# Editing a nanobody against a rhodanese-like domain protein

The target is a rhodanese-like domain protein from Methylococcaceae.

Target sequence: MSKWLRAAILALTLPAAPVLGGELIGITPDELETLKVQGVPVVDVRTPEEWRKTGLIEGSKPLTFFDSKGAYDAADWLRRFKAIAPDVARPVVLVCRSGNRTAMVGKMLTQELGYERVYHLEKGLQVWSAEGHKLSPCGNC

Starting nanobody, numbered sequentially along the chain: QLQLVESGGGLVQAGGSMRLSCAASRNFINYIVGWHRQAPGKQRELVAKILGDSTDYADSVKGRFTISRDNTKNTVYLQMNSLKVEDTAVYYCAARDLLGGDTYWGQGTQVTVSS

This is the structural model for those sequences.
Amino acid sequence: MSKWLRAAILALTLPAAPVLGGELIGITPDELETLKVQGVPVVDVRTPEEWRKTGLIEGSKPLTFFDSKGAYDAADWLRRFKAIAPDVARPVVLVCRSGNRTAMVGKMLTQELGYERVYHLEKGLQVWSAEGHKLSPCGNC
Amino acid sequence: QLQLVESGGGLVQAGGSMRLSCAASRNFINYIVGWHRQAPGKQRELVAKILGDSTDYADSVKGRFTISRDNTKNTVYLQMNSLKVEDTAVYYCAARDLLGGDTYWGQGTQVTVSS
């Protein structure tokens, strides 16, 4: 069964396909902390300059989507992302500065690539920091 | 404003092969590109799609059709082998911006498989 086959309306044909791709779910900093404790991977899609300036959420995986000029290569990013989150049925959390970049990337993952449980920090790391949650320095940025 | 032009369709005997081409007016590296087909009286269906190295196929064509791309020529191909009468349709190339943009369609090319 191809991953782009729509799950039909018929109950017998409602497997994973496009109906089973989920919706992108916005979460709060406290909800992110809970998911992180449960072992859910957190992927930071910001640039290396941003990581150097602010640090990252402890244990998050840095994987830049848009470079500083807004350019991207979605196929290359996805190849590297699948090394972090290979199972479309398992949860993953995306973060960026304000939530805007992760809204776009999360929509791509759920709507085009069949990911079922994609969360993103809806108001970004700016709210994470404003609410007193910690960022760890990036030693190797 | 991406323009797509299909070519390569025509008449072929059952069991034969045919290659379709979809040429894009500009770079489409960040587009998911697909071939769709529409037989008379039927709904348009996805046949195959490609993003980077990732491909996927409708069950009805798996093992017989191969989608590929050449980014230096801004072209996507559909190699169709072991053609059946039920493959008769107008074949459309479509490209969709992965980040929620519009879908761009070609004008279509007729493939007719005779018994």

All structures here, and all effects on binding, are computed estimates rather than measurements.

## Candidate 1

With leucine 51 changed to phenylalanine, aspartate 97 to asparagine and aspartate 102 to proline, the binder is predicted to bind more strongly. In CDR2, Leu51 only grazes target Ala75, Leu78 and Leu113, whereas the larger Phe51 rests against Ala74, Ala75 and Leu113. In CDR3, Asn97 turns a faint touch on target Tyr72 into a hydrogen bond, while position 102 makes no lasting contact either way. Either new interaction could contribute. All three edits carry forward into the reference, the best design so far.

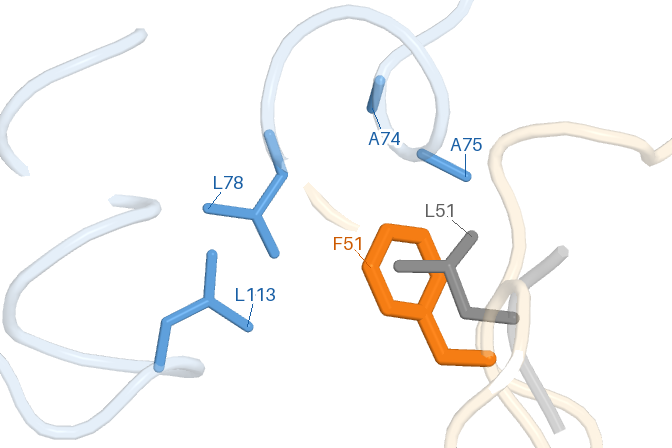
Leucine 51 (gray) to phenylalanine (orange), with target Ala74, Ala75, Leu78 and Leu113 (blue). Each close-up shows one of several predicted models, with close polar atoms joined by dashes; only those that persist from model to model count as bonds in the text.

## Candidate 2

When phenylalanine 51 goes to leucine and asparagine 97 to glycine, predicted binding weakens. Leu51 lies against target Leu78 and Leu113, leaving the two alanines, and Gly97 loses the bond to Tyr72. The binder shifts and gains contacts with target Glu112, but its Leu98 and Leu99 lose some packing. Neither edit is kept.

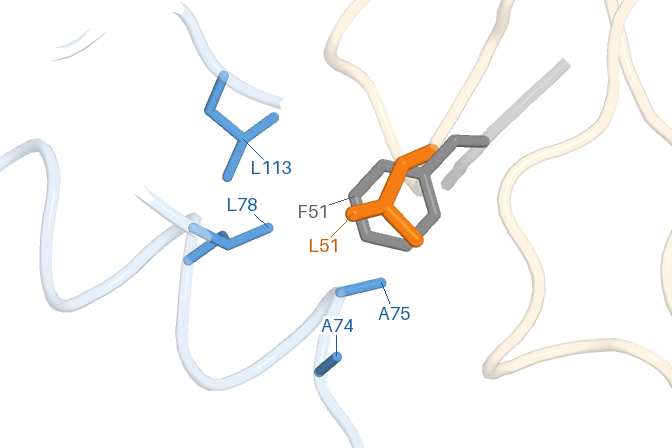
Phenylalanine 51 to leucine, with target Ala74, Ala75, Leu78 and Leu113.

## Candidate 3

For arginine 96 to glycine and leucine 98 to glycine, the computed verdict is a large loss. In the reference CDR3, Arg96 forms a salt bridge with target Glu112, and Leu98 presses against Met108 and Glu112. Without these side chains, the binder has no reliable placement, though the damage cannot be divided between the edits.

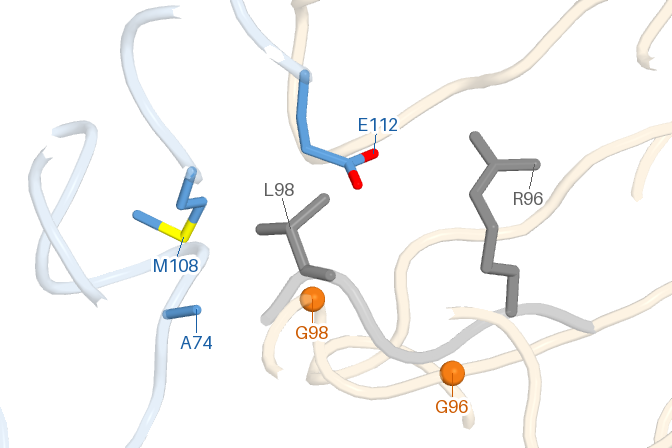
Arginine 96 and leucine 98 to glycine, with target Ala74, Met108 and Glu112.

## Candidate 4

Arginine 96 to lysine moves predicted binding in no clear direction. Lys96 preserves the salt bridge to target Glu112, which binder Ile32 now also contacts. Either positive side chain seems to serve, and the reference keeps arginine.

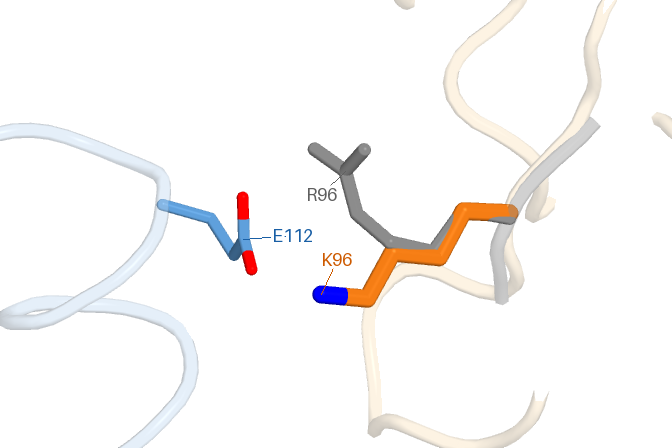
Arginine 96 to lysine, with target Glu112.

## Candidate 5

With aspartate 53 to tyrosine and leucine 99 to isoleucine, modelled binding deteriorates sharply relative to the reference. There, Asp53 in CDR2 pairs with target Arg79, and Leu99 in CDR3 nestles among target Phe65, Phe66, Tyr72 and Met108. The edited binder has no trustworthy pose. The lost charge, isoleucine's branching near the backbone, or both could be responsible.

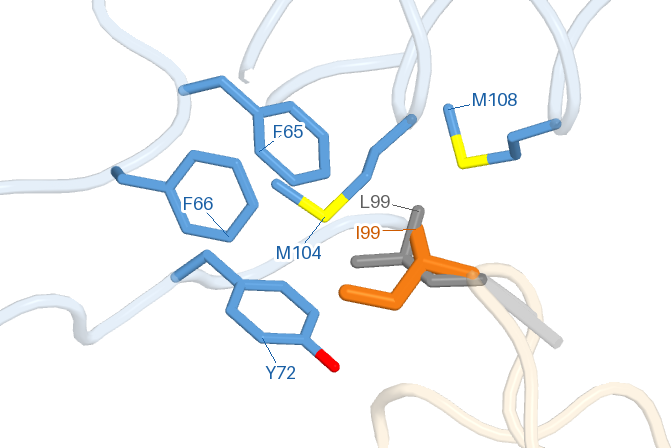
Leucine 99 to isoleucine, with target Phe65, Phe66, Tyr72 and Met108.

## Candidate 6

Bearing phenylalanine 51 to isoleucine and glycine 52 to tryptophan, the binder is expected to bind far less strongly. The ring against target Ala74, Ala75 and Leu113 disappears, and a bulky indole arrives where Gly52 skims Ala75. Crowding is plausible, but no dependable complex emerges to show it.

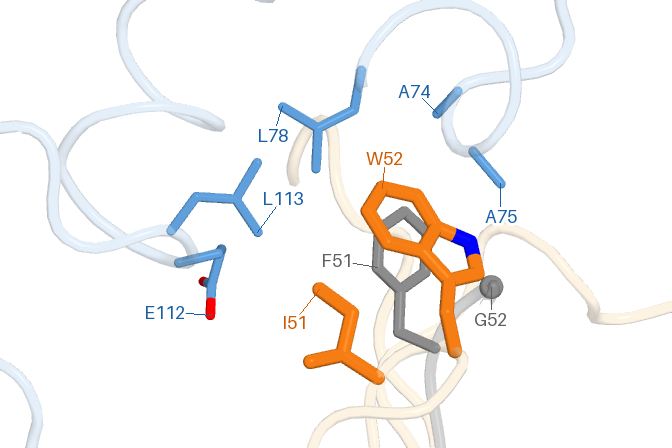
Phenylalanine 51 to isoleucine and glycine 52 to tryptophan, with target Ala74, Ala75 and Leu113.

## Candidate 7

When isoleucine 29 goes to threonine, asparagine 30 to aspartate and leucine 99 to phenylalanine, binding is expected to weaken. In CDR1, Asn30 hydrogen-bonds to the target backbone at Tyr72 and Ala74. Asp30 bonds to Ala74 and Ala75 but puts a negative charge beside target Asp73, which Thr29 no longer brushes. Phe99 keeps leucine's partners and adds target Met104. Charge repulsion is a reasonable suspect, although contacts around target Glu112 also rearrange.

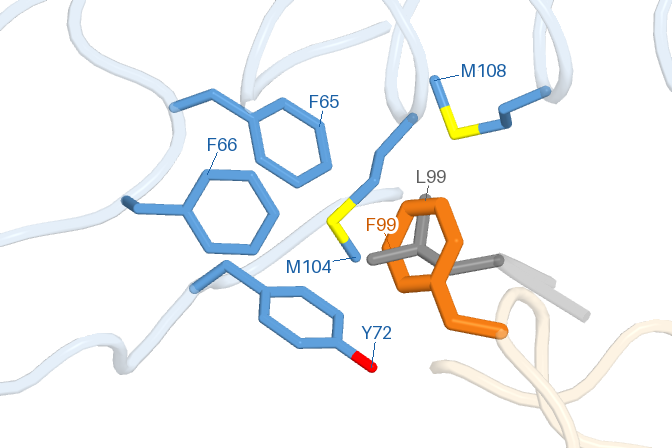
Leucine 99 to phenylalanine, with target Phe65, Phe66, Tyr72, Met104 and Met108.

## Candidate 8

For glycine 52 to arginine, the predicted verdict is a large loss. Gly52 hardly meets target Ala75, yet this edit alone leaves the binder without a convincing placement. As with tryptophan earlier, there may be too little room, or the loop may need glycine's backbone flexibility.

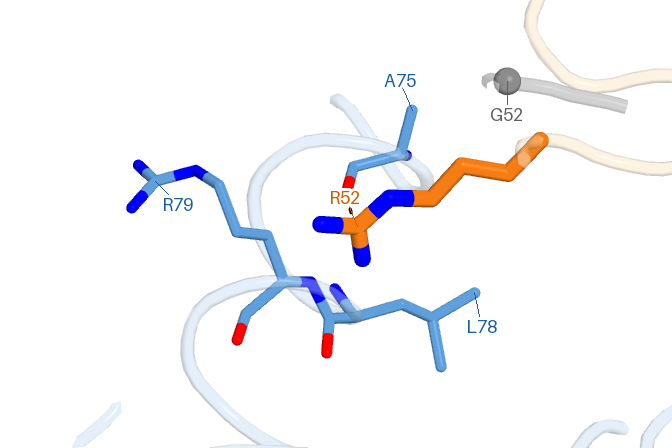
Glycine 52 to arginine, with target Ala75, Leu78 and Arg79.

## Candidate 9

Leucine 98 to isoleucine and leucine 99 to arginine move predicted binding upward. In a shifted pose, Ile98 keeps target Met108 and trades Glu112 for Leu113. Arg99 leaves target Phe65 and Phe66 but lies along Tyr72, Met104 and Met108, perhaps using its hydrocarbon stem. These contacts do not readily explain the gain. This candidate becomes the reference.

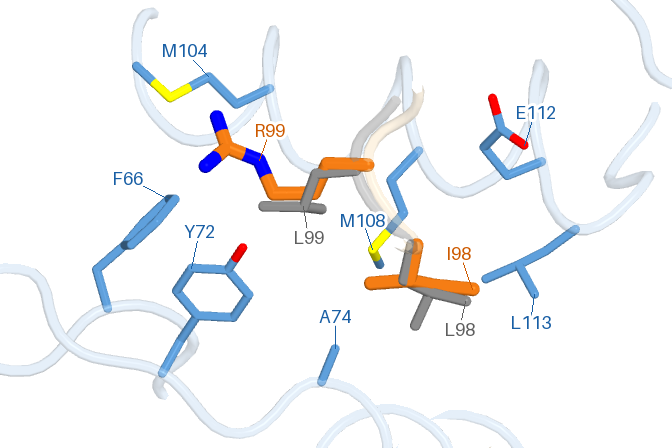
Leucine 98 to isoleucine and leucine 99 to arginine near target Tyr72, Met108 and Leu113, with the old binder overlaid on the new pose.

## Candidate 10

With arginine 99 to leucine, computed binding improves on the reference. The pose shifts, and Leu99 gives up target Met104 but regains Phe65 and Phe66, whose nonpolar rings probably suit it better than a charged group. Binder Asn97 again bonds to target Tyr72, and Ile98 reaches target Glu112.

This new reference differs from candidate 1 only by Ile98, which isolates that edit as helpful. Leucine and isoleucine have the same partners there, so the reason remains unclear.

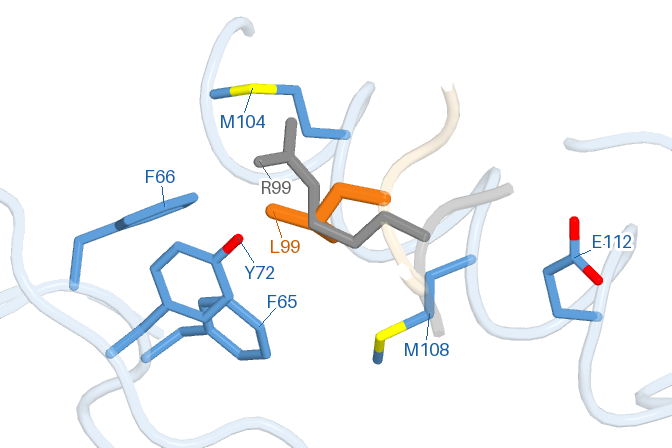
Arginine 99 to leucine, with target Phe65, Phe66, Tyr72 and Met108.

## Candidate 11

Carrying phenylalanine 51 to isoleucine, arginine 96 to asparagine and leucine 99 to valine, the binder is predicted to bind much less strongly. No credible pose remains. The edits remove the ring on target Ala74 and Ala75, neutralize the partner of Glu112 and shorten the side chain facing Phe65 and Phe66. Any of these could matter.

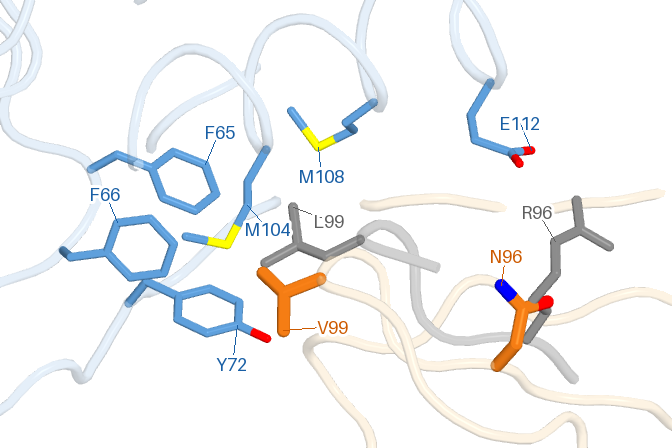
Arginine 96 to asparagine and leucine 99 to valine, with target Phe65, Phe66, Tyr72 and Glu112.

## Candidate 12

When leucine 99 goes to lysine, modelled binding weakens greatly. Lys99 contacts target Tyr72 and Met104 but loses Phe65, Phe66 and Met108. A charge probably suits this oily patch poorly. Arginine costs less, perhaps because it retains contact with Met108.

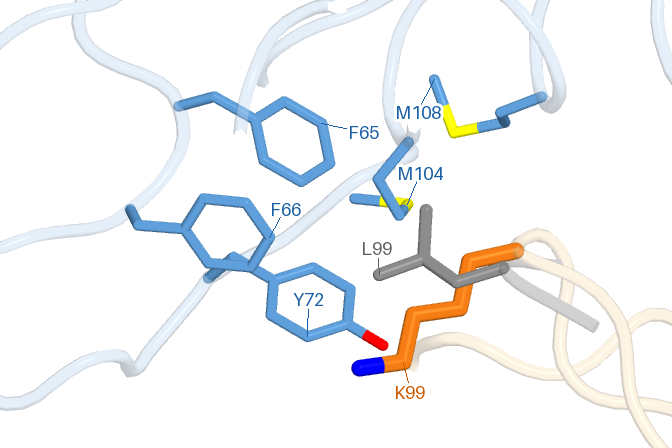
Leucine 99 to lysine, with target Phe65, Phe66, Tyr72, Met104 and Met108.

## Candidate 13

For isoleucine 98 to glycine, leucine 99 to serine and glycine 101 to phenylalanine, the computed verdict is roughly neutral. The binder, however, sits differently. Positions 98 and 99 leave the patch around target Met108: Ser99 hydrogen-bonds to target Glu122 and the Gly26 backbone, and Gly98 grazes both residues. Position 101 still lacks a stable partner. The new polar contacts may offset the lost packing, so this tie says little about the original site. The reference stands.

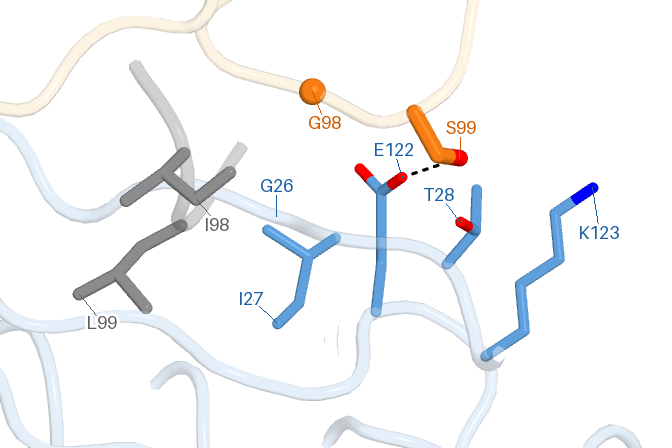
Isoleucine 98 to glycine and leucine 99 to serine near target Gly26 and Glu122, with the old binder overlaid on the new pose.

## Candidate 14

Aspartate 53 to glutamate and leucine 99 to arginine send predicted binding downward. Glu53 keeps the charge, yet in the shifted pose it loses the salt bridge to target Arg79. Arg99 leaves target Phe65 and Phe66, while binder Asn97 and Ile98 release target Tyr72 and Glu112, respectively. Arg99 alone already trails leucine, so glutamate's share is uncertain.

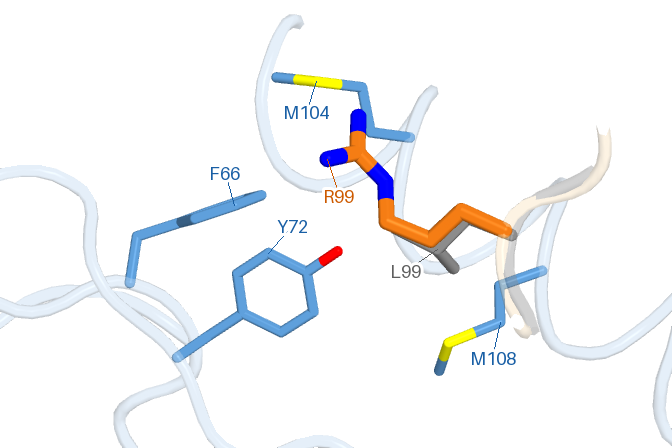
Leucine 99 to arginine near target Phe66, Tyr72 and Met108, with the old binder overlaid on the new pose.

## Candidate 15

With isoleucine 29 to methionine, isoleucine 32 to tyrosine and aspartate 53 to glutamine, expected binding falls below the reference. As the pose shifts, Met29 settles more closely against target Asp73, but Tyr32 only skims Glu112, where Ile32 sits firmly. Neutral Gln53 loses the pairing with target Arg79. These losses may outweigh the added contact.

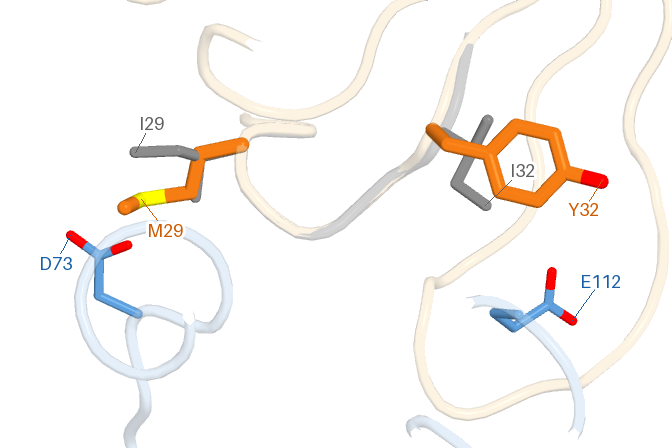
Isoleucine 29 to methionine and isoleucine 32 to tyrosine near target Asp73 and Glu112, with the old binder overlaid on the new pose.

## Candidate 16

Bearing isoleucine 32 to methionine, phenylalanine 51 to asparagine and aspartate 56 to leucine, the binder is predicted to bind far more weakly. Met32 keeps target Glu112, and position 56 has no regular partner before or after. Small, polar Asn51 leaves target Ala74 and Ala75, merely brushing Glu112 and Leu113. Although binder Ile98 picks up Ala74, the missing ring is a likely cause, untested on its own.

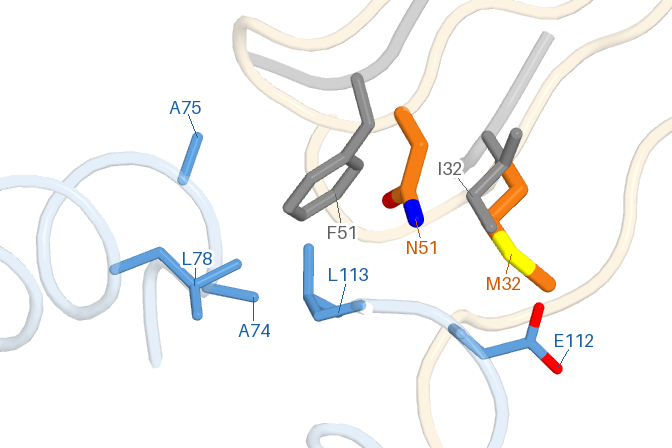
Isoleucine 32 to methionine and phenylalanine 51 to asparagine, with target Ala74, Ala75, Glu112 and Leu113.

## Candidate 17

When isoleucine 29 goes to histidine, predicted binding stays about the same. His29 leans on target Asp73, which isoleucine only grazes, and a shift brings binder Phe51 against target Leu113. The extra contacts bring no clear benefit, and the edit is not kept.

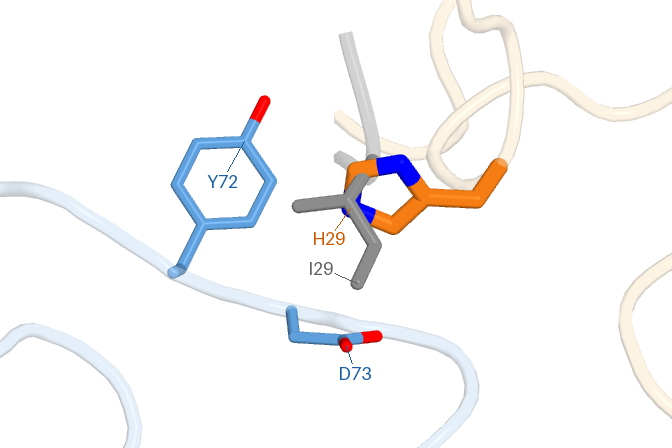
Isoleucine 29 to histidine, with target Tyr72 and Asp73.

## What the target wants from a binder

The best design is candidate 10, predicted to bind far better than the start. It carries leucine 51 to phenylalanine, aspartate 97 to asparagine, leucine 98 to isoleucine and aspartate 102 to proline.

Final sequence: QLQLVESGGGLVQAGGSMRLSCAASRNFINYIVGWHRQAPGKQRELVAKIFGDSTDYADSVKGRFTISRDNTKNTVYLQMNSLKVEDTAVYYCAARNILGGPTYWGQGTQVTVSS

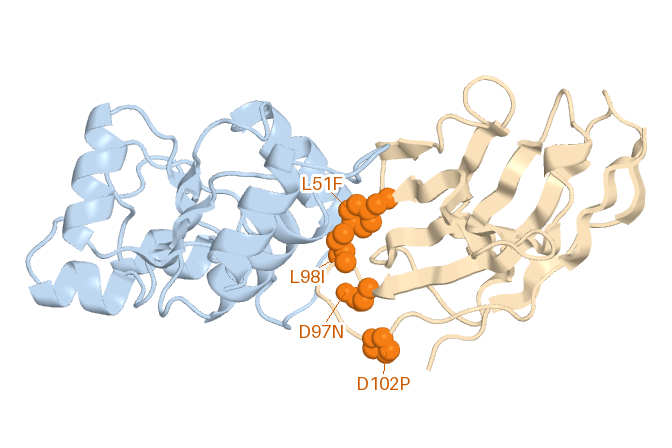
The final complex, with the target pale blue, the binder pale orange and side chains that differ from the start as orange spheres.

At this site, the predictions favor a nonpolar center: binder Leu99 against target Phe65, Phe66, Tyr72 and Met108, Ile98 against Met108 and Glu112, and Phe51 over Ala74 and Ala75. Around it, they favor complementary charges, with arginine or lysine at binder position 96 facing target Glu112, and Asp53 facing target Arg79. The neutral amides of binder Asn30 and Asn97 supply hydrogen bonds around target Tyr72, and Ile32 adds packing against target Glu112. Support for positions 30, 32, 51, 53 and 97 comes only from combined edits.

The predictions argue most directly against arginine in place of binder Gly52 and against a positive charge, especially lysine, at 99. More tentatively, they disfavor other bulky residues at 52, a negative charge beside target Asp73, and giving up either salt bridge or the ring at binder position 51.